Student: How does a nanobody grip a site where greasy side chains sit beside charged glutamates? The target is an Rrf2 family transcriptional regulator from Bacillales.

Target sequence: MINTRLAIGIHILAFVECVPEKDSINSEIVSESIGTNAVVVRRMSSALKKAGLLKSVSIKKGLMLAKKPENITLYEILKAVDPSNELFIAHQKVNPQCTYGQSIVKVIENEFRLLQFELEENLKKKTLHDIMKKVVNN

Starting nanobody: EVQLVESGGGLVQPGGSLRLSCAASGFQFLFNFMSWVRQAPGKGLEWIGRISLFGKTKYNPSLQSLVTISRDNSKNTLYLQMNSLRAEDTATYYCARLRLSNYTMDYWGQGTTVTVSS

Predicted complex (target, then binder):
């Protein structure tokens, strides 16, 4: 399913890395800056922490990256915030007695699986650092 | 060193419009919240609004219909567009860098003066 979770995850991590006052960052400040509500920010931040990409500066205070931006792939962010991500879903039912319809579904499923694999391999080649360099250079 | 230099002030007729600029240097402008504040002669500071590093704005409710804050990160420049100016908008206008702790302002420009008069 197409959704905004990867983008929100990238935004949270980029915000946290860019802002020098790590100990002052909370979900309300992040939500104001990236334009989503604080509940969504808290949920995504929790997922990023569980994945070892984000951590608190001290107990219940502030946010900072748990890894350097050049060591955080877009794939890791995706798996943290949307672990069941599949962009292409084949239709579920065909007539079980229609050999042609069953063959088409299998072909479609295989093509979608290959596209998903290519997407994920490309995400492994891209880092948070790459994204942030493009933001600074623009 | 952090520098903020406002420009674009001057004399303007009532009902007129003006765009102020704030050139920033000495810090990563792209990654900082910025603010505009004004001070009318003989009065205290009045907050105008702020803008996040990603362009989201928040305004003083009493001024929000009159002003627009924007930023151009490629030019390290903050803008204040003011419309329908009145005599009571005569003030020195300052840009400031915000700290996230209580949104306090840690560096200020020297200000640019706007005079609204016939």
């Amino acid at each position: 399913m197409i959704n905004t979770r990867l983008a929100i995850g990238i935004h949270i991590l980029a915000f946290v890395e860019c802002v020098p006052e790590k100990d002052s960052i909370n979900s309300e400040i992040v939500s104001e800056s990236i334009g989503t509500n604080a509940v969504v920010v808290r949920r995504m931040s929790s997922a990023l922490k569980k994945a070892g990409l984000l951590k608190s500066v001290s107990i219940k205070k502030g946010l900072m990256l748990a890894k350097k931006p050049e060591n955080i792939t877009l794939y890791e962010i995706l798996k943290a915030v949307d672990p069941s991500n599949e962009l292409f879903i084949a239709h579920q039912k065909v007539n079980p007695q229609c050999t042609y319809g069953q063959s088409i579904v299998k072909v479609i499923e295989n093509e979608f699986r290959l596209l998903q694999f290519e997407l994920e391999e490309n995400l492994k080649k891209k880092t948070l650092h790459d994204i942030m360099k493009k933001v600074v250079n623009n | 060193e952090v520098q903020l230099v406002e420009s674009g002030g001057g004399l303007v007729q009532p009902g007129g419009s003006l765009r102020l600029s704030c050139a920033a240097s000495g810090f990563q402008f792209l990654f900082n919240f910025m603010s505009w504040v004004r001070q009318a002669p003989g009065k205290g500071l009045e907050w105008i609004g702020r803008i996040s590093l990603f362009g989201k704005t928040k305004y003083n409710p009493s001024l929000q219909s009159l002003v627009t804050i924007s930023r151009d990160n490629s030019k390290n420049t903050l803008y204040l567009q003011m419309n329908s100016l009145r005599a009571e908008d005569t003030a020195t206008y300052y840009c400031a860098r915000l700290r996230l702790s209580n949104y306090t302002m840690d560096y200020w420009g020297q200000g640019t003066t706007v005079t609204v008069s016939s």

Tutor: It has to cover nonpolar surface while leaving those charges a partner or access to water. All structures and binding effects here are inferred by computation, not measured. Numbering is sequential along each chain, and each round mutates the best design so far, the parent.

Student: Binder Arg50, in CDR2, lies against target Glu32 and forms a salt bridge with it. Give a verdict on Arg50→Gly: tighter, looser, or the same?

Tutor: Much looser, by prediction, with no reliable bound arrangement. Glycine removes both charge and bulk, and either could matter.

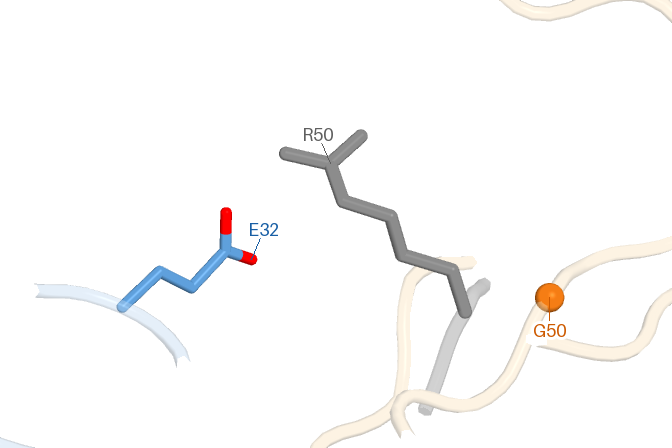
Arg50→Gly is shown by target Glu32, with the old side chain gray, the new residue orange and the target blue. Here and below, any dashes link polar atoms that lie close in one sampled model; the description keeps to bonds found in a majority of the models.

Student: Binder Tyr103, in CDR3, hydrogen-bonds to that glutamate. Does Tyr103→Arg make the nanobody stickier?

Tutor: No, it is predicted to be less sticky, and its placement becomes uncertain. A nearby acid apparently isn't enough to make arginine fit.

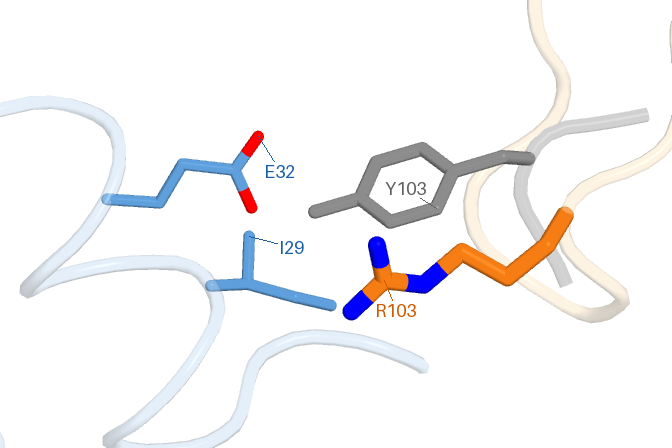
Tyr103→Arg is shown with target Ile29 and Glu32.

Student: Binder Asn32, in CDR1, has no consistent target contact. True or false: Asn32→Trp costs binding.

Tutor: False; predicted binding improves, and this becomes the parent. Tryptophan reaches target Pro20, probably gaining from laying an aromatic ring against the proline.

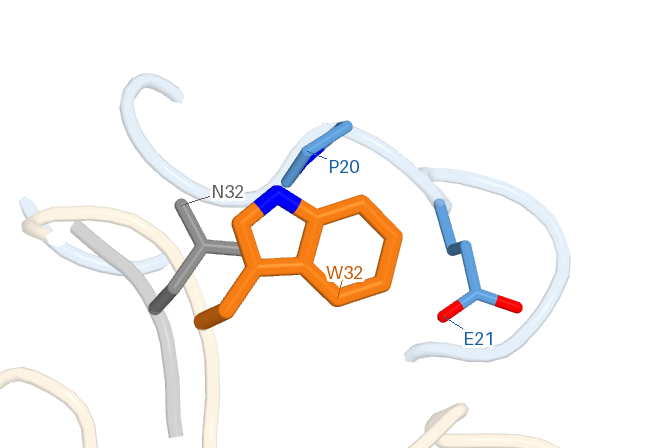
Asn32→Trp is shown with target Pro20 and Glu21.

Student: Binder Trp32 now touches target Pro20, and its neighbor Phe33 touches target Phe15. What is the verdict on Trp32→Tyr with Phe33→Ile?

Tutor: Far looser in the model, with no dependable pose. Both side chains shrink and may leave gaps, but neither mutation can be blamed individually.

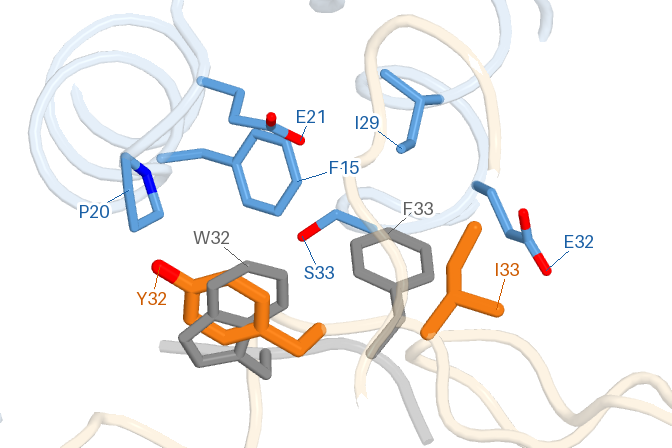
Trp32→Tyr and Phe33→Ile are shown with target Phe15, Pro20, Glu21 and Ile29.

Student: In CDR2, Phe54 contacts target His11, Ala14, Phe15 and Ile34. In CDR3, Leu100 contacts target Val19, Glu21 and Ile29, with a backbone hydrogen bond to Glu21. Do Phe54→Ile and Leu100→Glu together make it stickier?

Tutor: No, predicted binding falls sharply, and no convincing complex emerges. Losing the ring could hurt, as could putting an acid beside target Glu21; this round can't separate them.

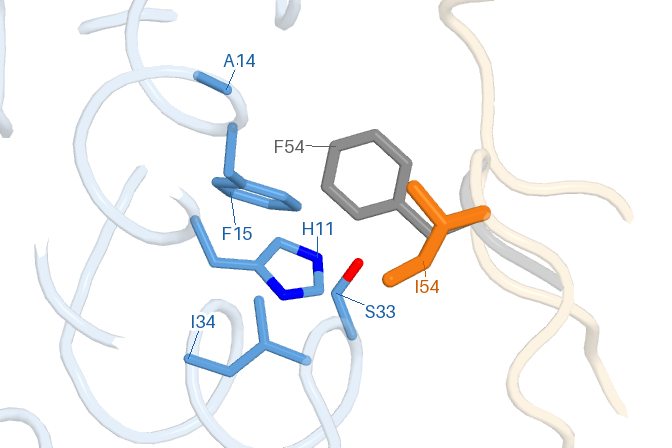
Phe54→Ile, laid onto the parent's pose, is shown with target His11, Ala14, Phe15 and Ile34.

Student: Binder Phe33 rests against target Phe15. True or false: Phe33→Tyr costs binding.

Tutor: True, a large loss is predicted, leaving the pose unresolved. The added hydroxyl may lack room or a hydrogen-bond partner.

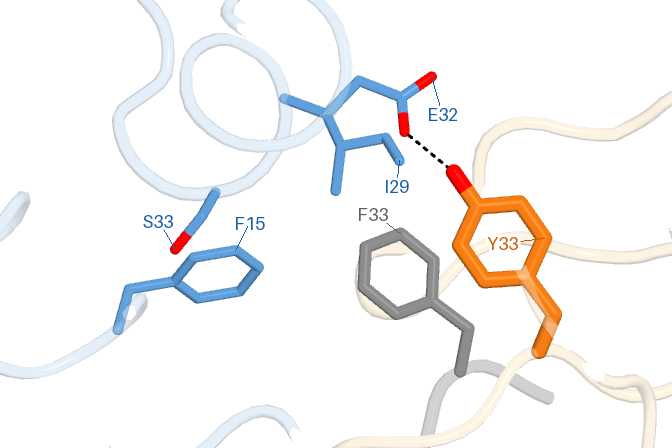
Phe33→Tyr is shown with target Phe15, Ile29, Glu32 and Ser33.

Student: Binder Lys58, in CDR2, lies along target Glu32. Is Lys58→His tighter, looser, or the same?

Tutor: Looser, as modelled. Histidine only grazes the glutamate, plausibly because it is shorter and mostly uncharged.

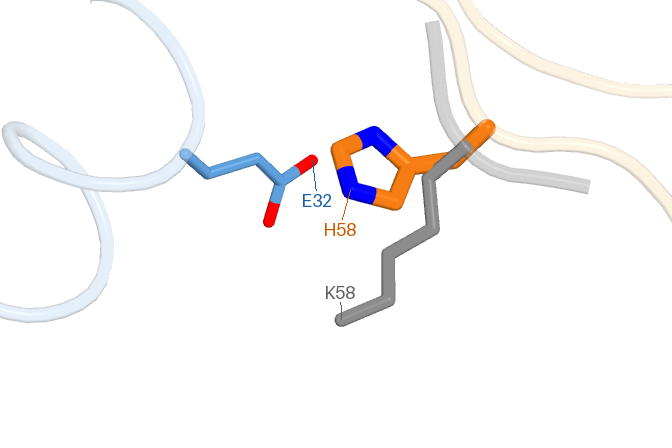
Lys58→His is shown beside target Glu32.

Student: Binder Phe54 sits among target His11, Ala14, Phe15 and Ile34. Does Phe54→Tyr make it stickier?

Tutor: No, it is expected to be far less sticky, and it can't be placed reliably. This largely nonpolar niche probably accommodates a hydroxyl poorly.

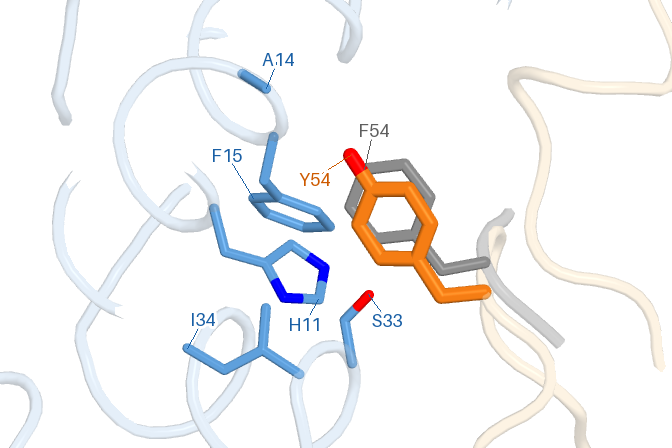
Phe54→Tyr is shown with target His11, Ala14, Phe15 and Ile34.

Student: The parent still has Lys58 against target Glu32. True or false: Lys58→Asn costs binding.

Tutor: True, much of the predicted binding goes, along with any clear pose. As with histidine, the loss suggests that lysine's reach or charge matters.

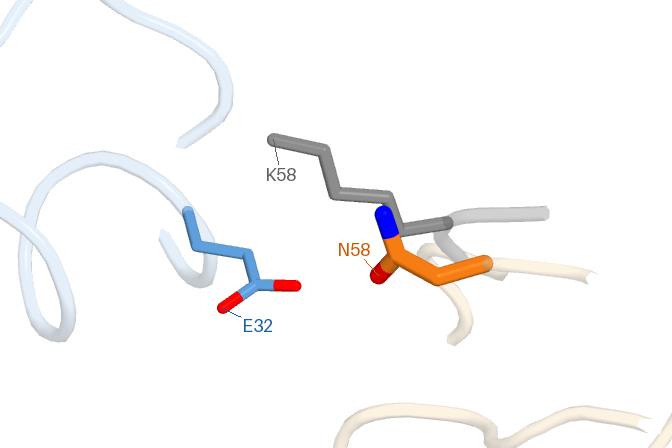
Lys58→Asn is shown beside target Glu32.

Student: In CDR3, Leu98 just brushes target Glu21, while Leu100 touches target Val19, Glu21 and Ile29. Your verdict on Leu98→Phe with Leu100→Ile?

Tutor: Much tighter, by prediction, and both are carried forward. Phe98 still only brushes target Glu21. Ile100 keeps the backbone hydrogen bond and trades target Val19 for Ser24 and Ile25. Binder Ser101 gains hydrogen bonds to target Glu21, and binder Phe33 reaches target Ile29. Meanwhile, binder Phe54 leaves target Ile34, and binder Tyr103 loses its bond to target Glu32. The loop may seat better, though the credit belongs to the pair.

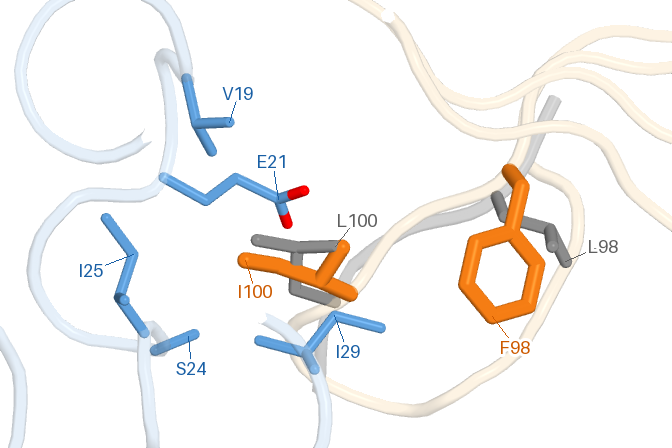
Leu98→Phe and Leu100→Ile are shown with target Val19, Glu21, Ser24, Ile25 and Ile29.

Student: Binder Lys58 touches target Glu32, and binder Ile100 touches target Glu21, Ser24, Ile25 and Ile29. Do Lys58→Tyr and Ile100→Leu make it stickier?

Tutor: No, computed binding is far weaker, with no trustworthy pose. That fits the earlier losses on replacing Lys58, but restoring leucine may contribute too.

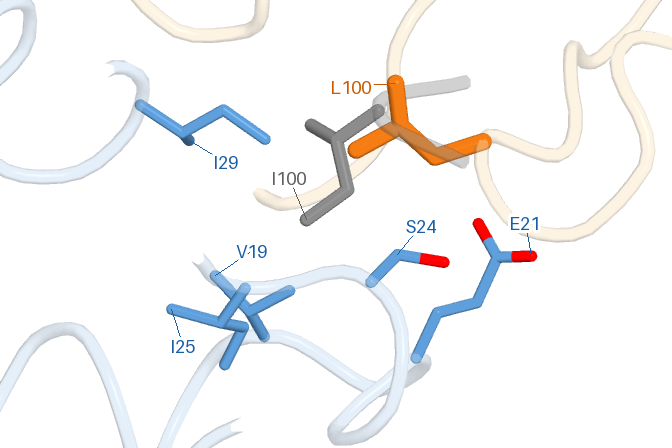
Ile100→Leu is shown with target Glu21, Ser24, Ile25 and Ile29.

Student: Binder Ile100 keeps those four contacts in the parent. True or false: Ile100→Val costs binding.

Tutor: True, predicted binding drops. Valine retains target Glu21 and Ile29 but misses Ser24 and Ile25. Binder Ser101 and Tyr103 add packing on target Glu21 and Ile29, respectively, apparently too little to offset the shorter reach.

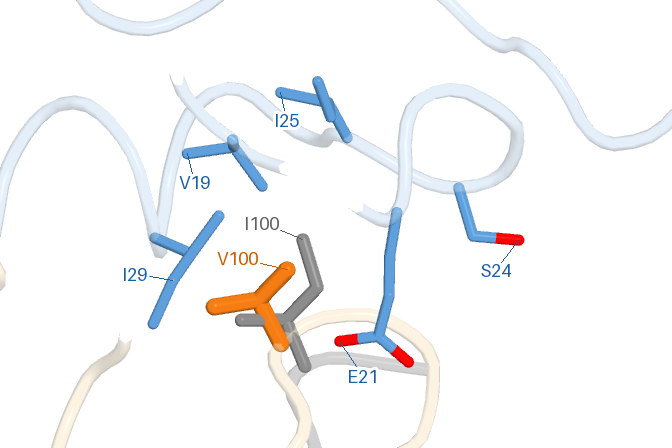
Ile100→Val is shown with target Glu21, Ser24, Ile25 and Ile29.

Student: Binder Ser52, in CDR2, touches and hydrogen-bonds to target Ser33. Is Ser52→Asp tighter, looser, or the same?

Tutor: Tighter in the model, making it the new parent. Aspartate keeps both interactions, and binder Lys58 gains a salt bridge to target Glu32. The carboxylate may accept a stronger hydrogen bond or help orient nearby side chains.

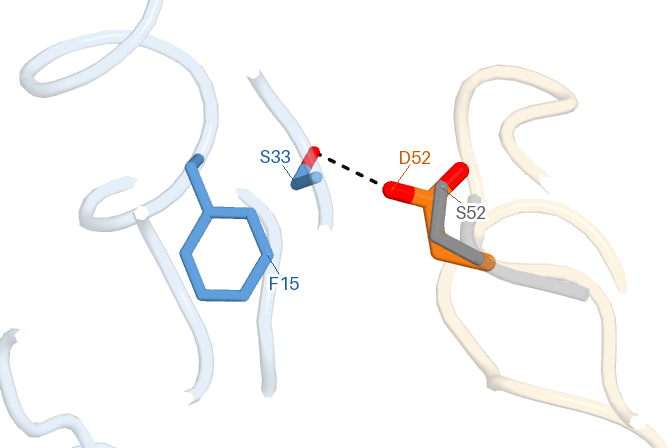
Ser52→Asp is shown with target Phe15 and Ser33.

Student: Next door, binder Leu53 spans target Phe15, Cys18 and Val19. Does Leu53→Val make it stickier?

Tutor: No, less sticky by prediction. Valine loses target Phe15, probably because it is too short. Binder Phe54 picks up target Cys18, but binder Phe31 loses target Pro20, and the Lys58 salt bridge disappears.

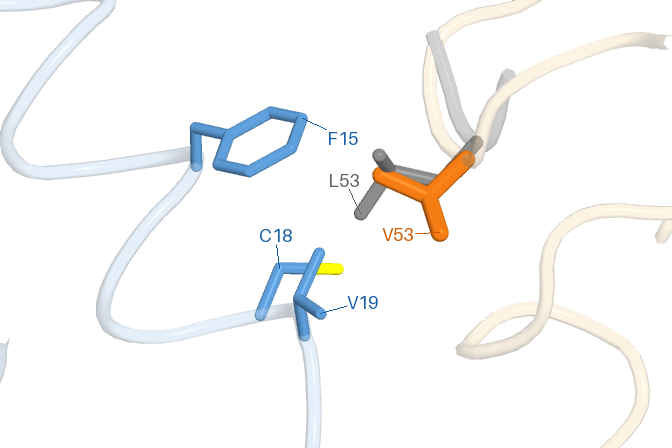
Leu53→Val is shown with target Phe15, Cys18 and Val19.

Student: Binder Ile100 nestles against target Glu21, Ser24, Ile25 and Ile29. True or false: Ile100→Met costs binding.

Tutor: True, and the predicted loss is large. Methionine keeps the backbone hydrogen bond, adds target Phe15 and Val19, and loses Ile25. Those contacts don't explain so large a drop; ordering a more flexible side chain may be costly.

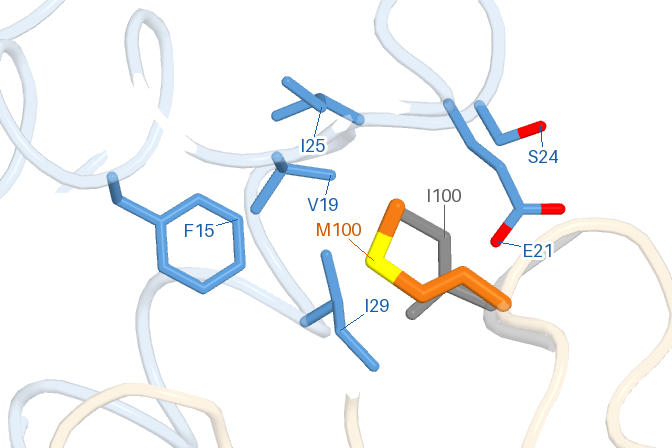
Ile100→Met is shown with target Phe15, Val19, Glu21, Ser24, Ile25 and Ile29.

Student: Which design comes out best overall?

Tutor: The one carrying Asn32→Trp, Ser52→Asp, Leu98→Phe and Leu100→Ile. It has a confidently modelled interface and is predicted to bind far better than the start.

Its sequence: EVQLVESGGGLVQPGGSLRLSCAASGFQFLFWFMSWVRQAPGKGLEWIGRIDLFGKTKYNPSLQSLVTISRDNSKNTLYLQMNSLRAEDTATYYCARFRISNYTMDYWGQGTTVTVSS

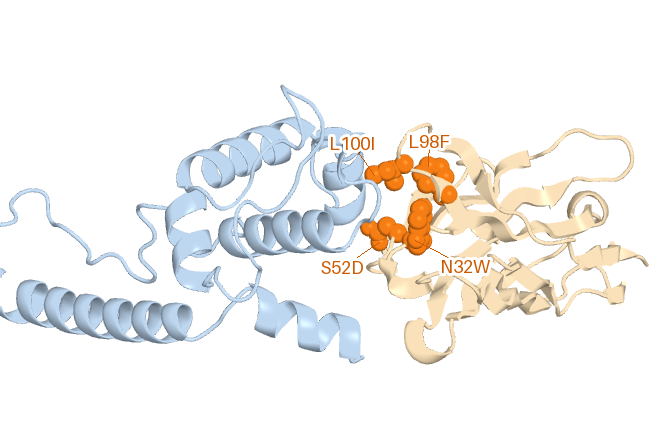
The final complex shows the target in pale blue and the binder in pale orange, with mutated side chains as orange spheres.

Student: So what does this target want from a binder?

Tutor: The predictions favor closely fitted nonpolar side chains around target Phe15: phenylalanine at binder positions 33 and 54, and leucine at 53. They also favor binder Trp32 against target Pro20, and binder Ile100 reaching target Ser24 and Ile25. Phe98 accompanies that isoleucine, but its own contribution is unknown.

The polar partners are binder Arg50 and Lys58 for target Glu32, binder Asp52 for target Ser33, and CDR3 for target Glu21. There, Arg99 supplies a salt bridge and Ser101 hydrogen bonds, though neither is tested by mutation.

The predictions disfavor adding hydroxyls at binder positions 33 or 54, shortening 53 or 100, putting methionine at 100 or arginine at 103, and giving up the long, positive side chains at 50 and 58.